A tryptophan in a loop was the landmark of this site on the target, a putative antitoxin component (TIGR02293 family) of a Marinobacter toxin-antitoxin system. The site also took in a second tryptophan, several arginines and the target's C-terminal tail.

Target sequence: MPSRRITKIRVSETEVLIALPLGVLADSGFKDGQLIQVTVEDGTIILNSGEQGSTGDNLDGLVAQIHMKALDLFEGDEAARDRWMRSPIRALGWKSPDQMLQSVEDIETLCLVIGRLDRGSFP

Starting minibinder, 88 residues: SNANLSEEEKREIADEVANEIIRLAKQGKSKREVKRAVREILRKYGVSSSSELEDLLDEAYEYAAKVEPEYEEEAHNLIMPYFYSYLN

All structures and binding changes here were computed, and none was measured. Each mutant was made from, and compared with, the parent sequence, meaning the best design up to that point. Mutations always refer to the binder.

E68M replaced a loop glutamate that grazed target P123. Relative to the parent sequence, predicted binding was about the same. The methionine brushed target R119, G120, F122 and P123, perhaps too lightly to bury much surface, and it was not kept.

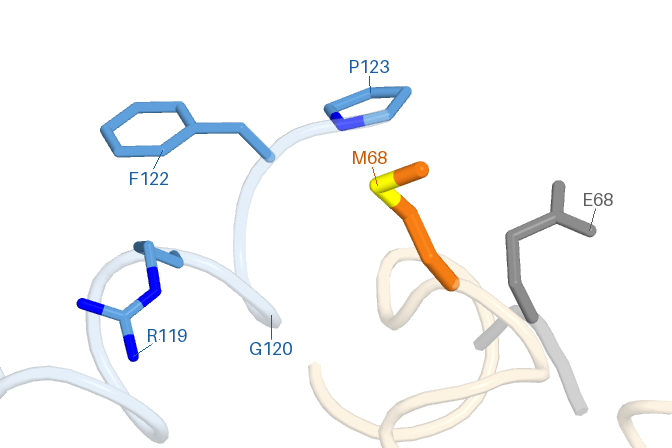
E68M beside target R119, G120, F122 and P123, with the old side chain gray, the new one orange and target residues blue. Only one of the repeated predictions is pictured each time, with dashes for its possible hydrogen bonds; a bond that most other predictions lack is treated as absent in the text.

E68W and Y71H changed the same glutamate and a loop tyrosine that lay against target R119 and G120. Taken as a pair, they appeared binding-neutral in the model and were dropped. W68 found no lasting partner, while the smaller ring of H71 still reached target G120.

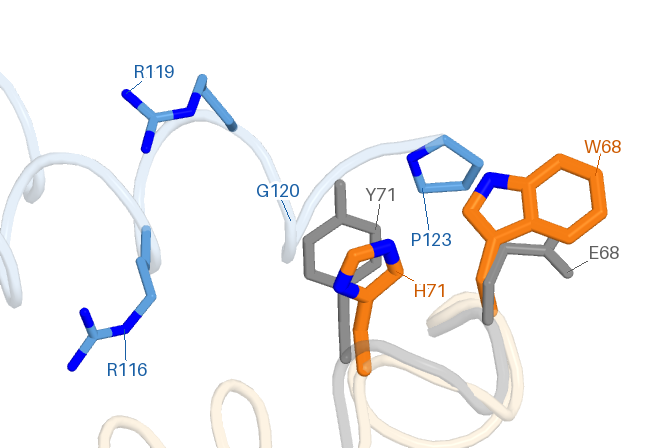
Y71H and E68W with target R116, R119, G120 and P123.

R11Y in helix 1 and M80Y in helix 4 replaced two residues that rested on target P88 and W94. Our calculations indicated that the mutations disfavored complex formation, so neither was kept. The tyrosines could not be placed reliably. Rigid rings may have fitted this patch less well than flexible chains, though either could have been responsible.

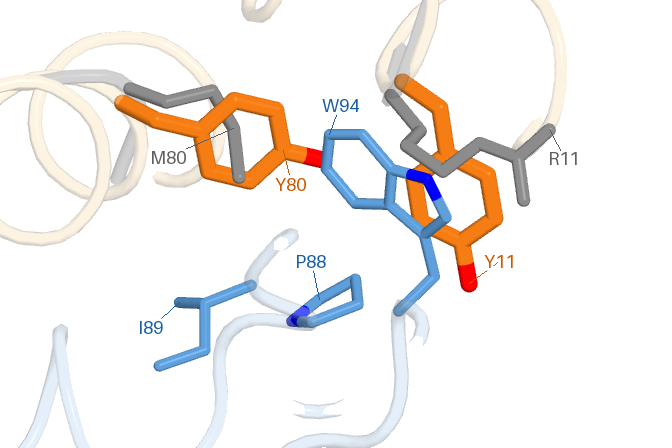
M80Y and R11Y with target P88, I89 and W94.

N19G removed a helix 1 side chain that hydrogen-bonded to target R90, and Y84W enlarged a helix 4 ring lying on target S87 and P88. The mutant was predicted to bind much like the parent sequence, which stayed in place. The tryptophan covered the same residues, whereas the glycine lost the bond. The effects may have been small or may have cancelled.

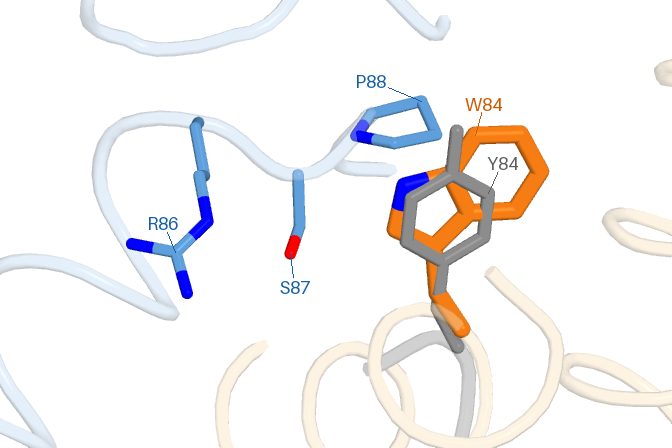
Y84W with target R86, S87 and P88.

Y63L, made with E68T in the loop, replaced a helix 3 tyrosine that touched target S121 and hydrogen-bonded to the backbone of target G120. Together they appeared neutral for modelled binding and were set aside. Neither new residue held a target contact, which suggested that the tyrosine's bond was dispensable at this stage.

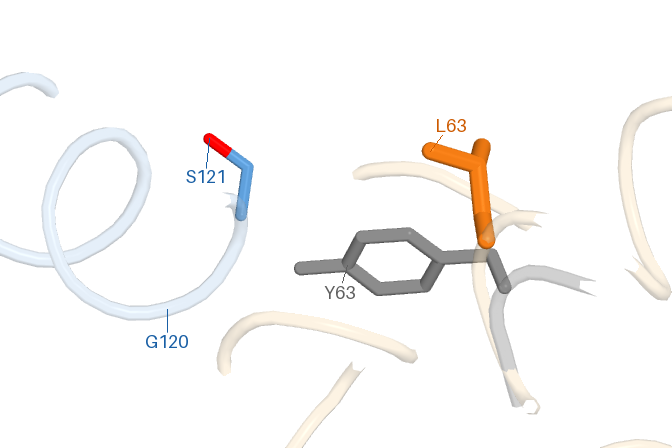
Y63L with target G120 and S121.

E73M and P81G altered helix 4, where the glutamate formed a salt bridge with target R90 and the proline sat against target W84 and S87. The calculations indicated that this pair disfavored the complex, and it was discarded. No dependable pose emerged. Losing the charge pair or the proline's compact packing surface could each have contributed.

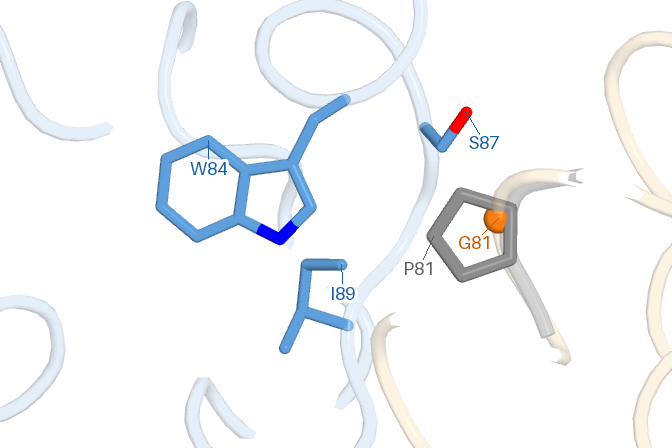
P81G laid onto the earlier design's pose, with target W84, S87 and I89.

R11M exchanged the arginine lying on target P88 and W94 for an uncharged, flexible chain. Predicted binding matched that of the parent sequence, which was retained. Methionine kept both contacts, so this position probably worked through nonpolar packing more than through charge.

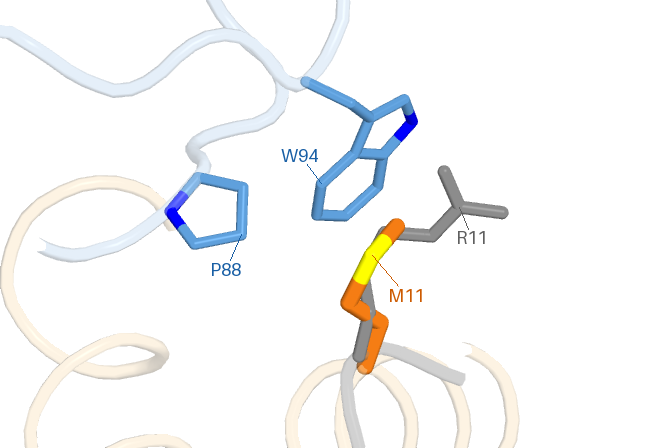
R11M with target P88 and W94.

E74D shortened a helix 4 glutamate that touched target R116 and L117 and formed a salt bridge with the arginine. Taken on its own, it appeared to favor binding strongly in the model, and this mutant became the parent sequence. Aspartate kept the bridge and let go of target L117. Binder Y63 gained a hydrogen bond to the backbone of that leucine, binder V67 settled on target G120, and binder E68 made a backbone-to-backbone hydrogen bond with the same glycine. Binder E73 lost its bridge to target R90. Holding the charge on a chain one methylene shorter may have let helix 3 and the following loop approach the target more closely.

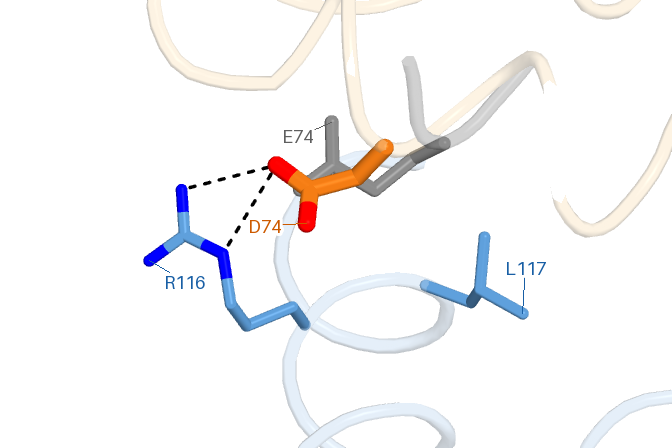
E74D with target R116 and L117.

N77P replaced a helix 4 asparagine nestled among target I89, A91 and L117. It hydrogen-bonded to the backbone of target A91 and, through its own backbone, to target W84. Our calculations indicated that proline strongly disfavored complex formation, and it was rejected. Its pose was uncertain, but proline lacks both the side-chain amide and a backbone NH, so it probably removed a polar anchor and strained the helix.

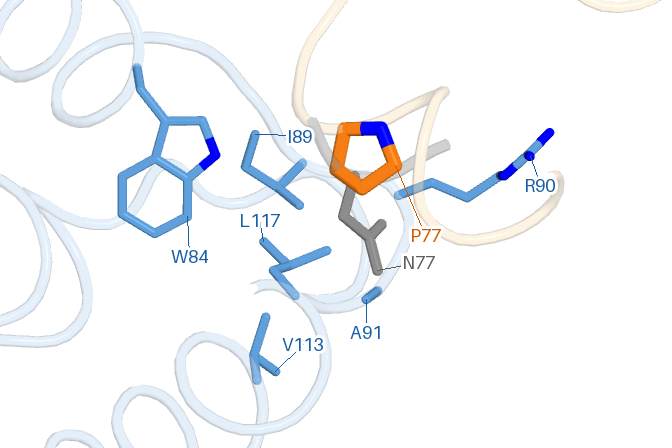
N77P with target W84, I89, R90, A91, V113 and L117.

K66A trimmed a helix 3 lysine that skimmed target G120, while Y84W again enlarged the ring on target S87 and P88. Relative to the parent sequence, the mutant was predicted to bind better, and both mutations were carried forward. Each position kept its contacts, and binder S85 gained a hydrogen bond to target S87. A broader ring or less positive charge near an arginine-rich surface might have helped, but neither mutation was tested alone.

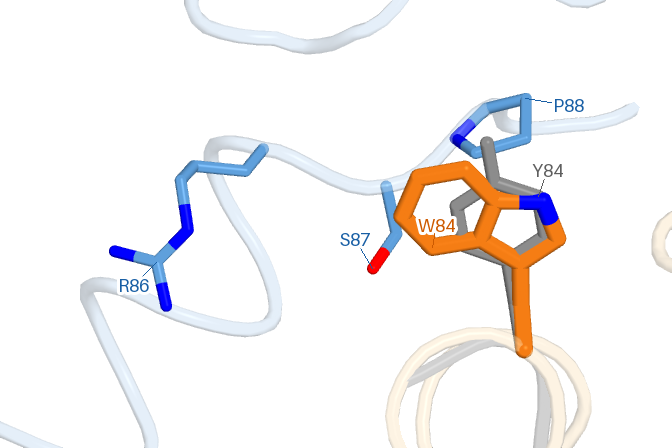
Y84W with target R86, S87 and P88.

N19D and S85D put acids in place of residues that hydrogen-bonded to target R90 and S87, respectively. Taken together, they appeared to weaken predicted binding and were not kept. D19 formed a salt bridge with target R90, and D85 left its former partner to touch target R83 and pair with target R86. Binder M80 lost contact with target P88. The new bridges may not have repaid the cost of stripping water from the charges.

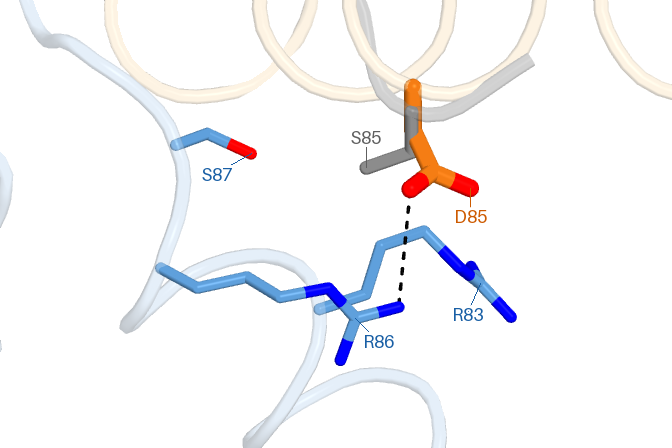
S85D with target R83, R86 and S87.

E59K reversed the charge of a helix 3 residue with no stable target contact, and V67A shrank the loop valine on target G120. The calculations indicated that the pair favored complex formation, making this mutant the parent sequence. K59 hydrogen-bonded to the backbone of target P123, and A67 met target F122. Binder Y63 moved from target S121 onto F122 and P123, and binder A66 also met that proline, although binder S85 lost its hydrogen bond. The smaller alanine plausibly made room for the target's tail while the lysine held its end.

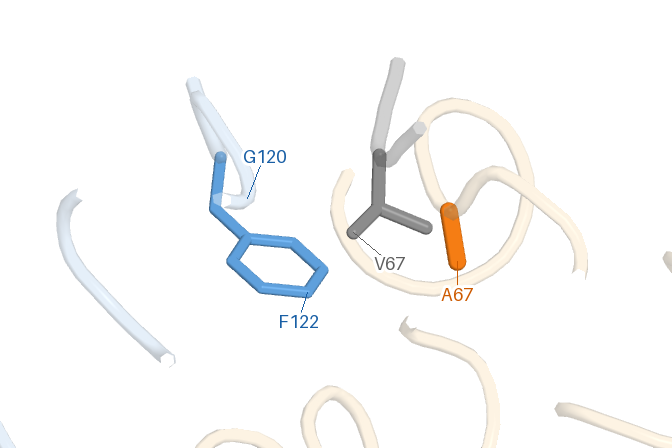
V67A with target G120 and F122.

N19D was next combined with E62Q, changing the partner of target R90 and a helix 3 glutamate that grazed target P123. Expected binding was level with the parent sequence, so neither was adopted. D19 again made its salt bridge, possibly offset by lost packing of binder H76 on target W94 and binder M80 on target P88. Q62 remained peripheral.

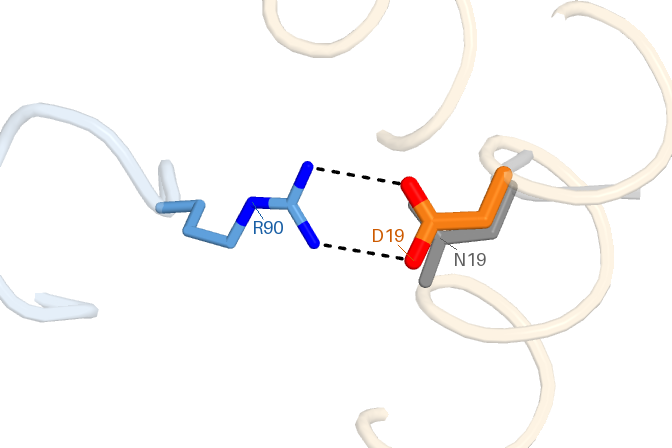
N19D with target R90.

S48R changed a loop serine that had no lasting contact with the target. On its own, it appeared binding-neutral in the model and was left out. The arginine found no partner either, probably lying too far from the interface.

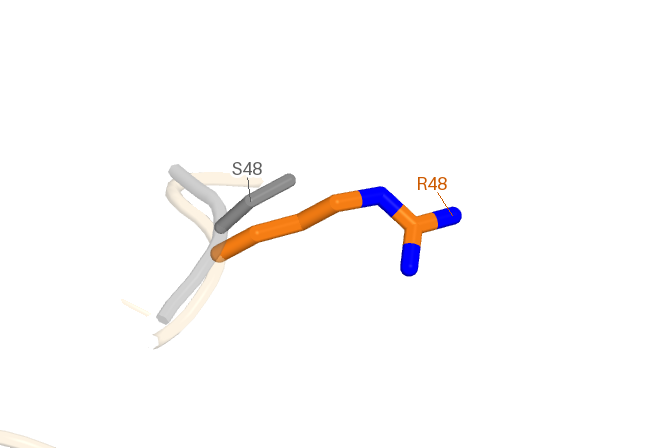
S48R, with no target residue near enough to be drawn.

N19D was then made alone, at the asparagine bonded to target R90. Our calculations indicated that it was neutral toward complex formation, and it was not kept. The same salt bridge formed and the same two packing contacts were lost. This pointed to S85D as the likelier liability in the earlier double-acid mutant, although the parent sequence had since changed.

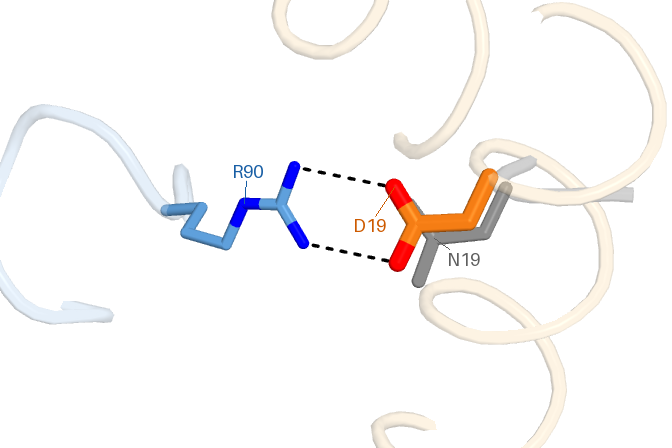
N19D with target R90.

E62Q alone removed the charge at the fringe of target P123. Predicted binding stayed about equal to that of the parent sequence, which remained unchanged. Glutamine made the same glancing contact, suggesting that this charge mattered little.

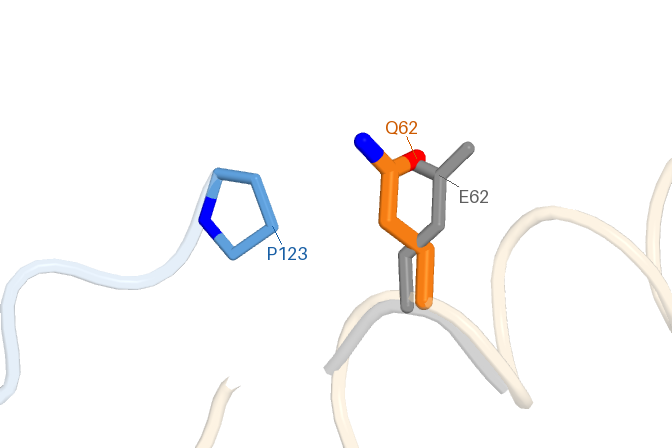
E62Q with target P123.

A3S, at an N-terminal loop position with no steady target partner, was paired with E62Q beside target P123. Together they appeared neutral for computed binding and were not adopted. Neither changed its contacts, as seemed reasonable for mild substitutions outside the core of the interface.

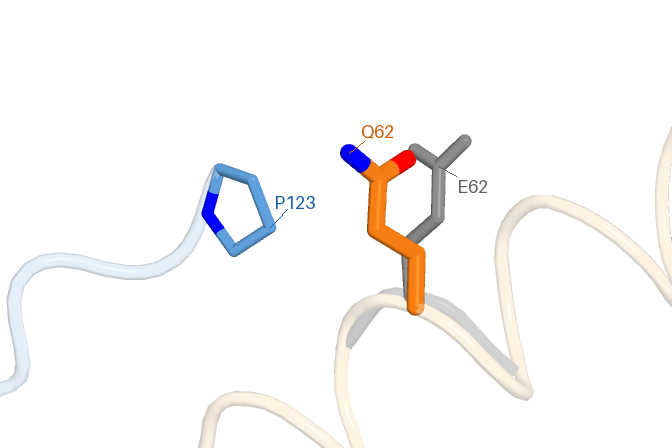
E62Q with target P123.

The best design carried E59K, K66A, V67A, E74D and Y84W. It was predicted to bind far better than the starting design, with a confidently modelled interface.

Final sequence: SNANLSEEEKREIADEVANEIIRLAKQGKSKREVKRAVREILRKYGVSSSSELEDLLDKAYEYAAAAEPEYEEDAHNLIMPYFWSYLN

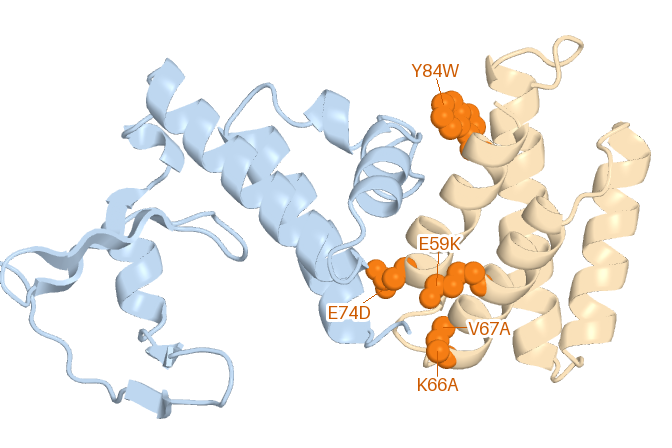
The whole final complex, with the target pale blue, the binder pale orange and side chains that differ from the start as orange spheres.

Overall, the predictions favored an interface carried by binder helix 4. It had a short acid at 74 for target R116, asparagine at 77 for target W84 and A91, and leucine at 78 against target F74, L117 and F122. Binder M80, P81 and an aromatic ring at 84 covered the target loop around S87 and P88. In helix 1, D15 and either asparagine or aspartate at 19 met target R90, while a flexible arginine or methionine at 11 lay on target W94. For the target's tail, the favored combination was alanines at binder 66 and 67 with lysine at 59, alongside the rings of Y63 and Y71.

The predictions argued most strongly against proline at 77, and also against the pairs R11Y with M80Y, E73M with P81G, and N19D with S85D. Despite the target's many arginines, extra salt bridges brought no predicted gain in binding, whereas shortening the acid in an existing one brought the largest.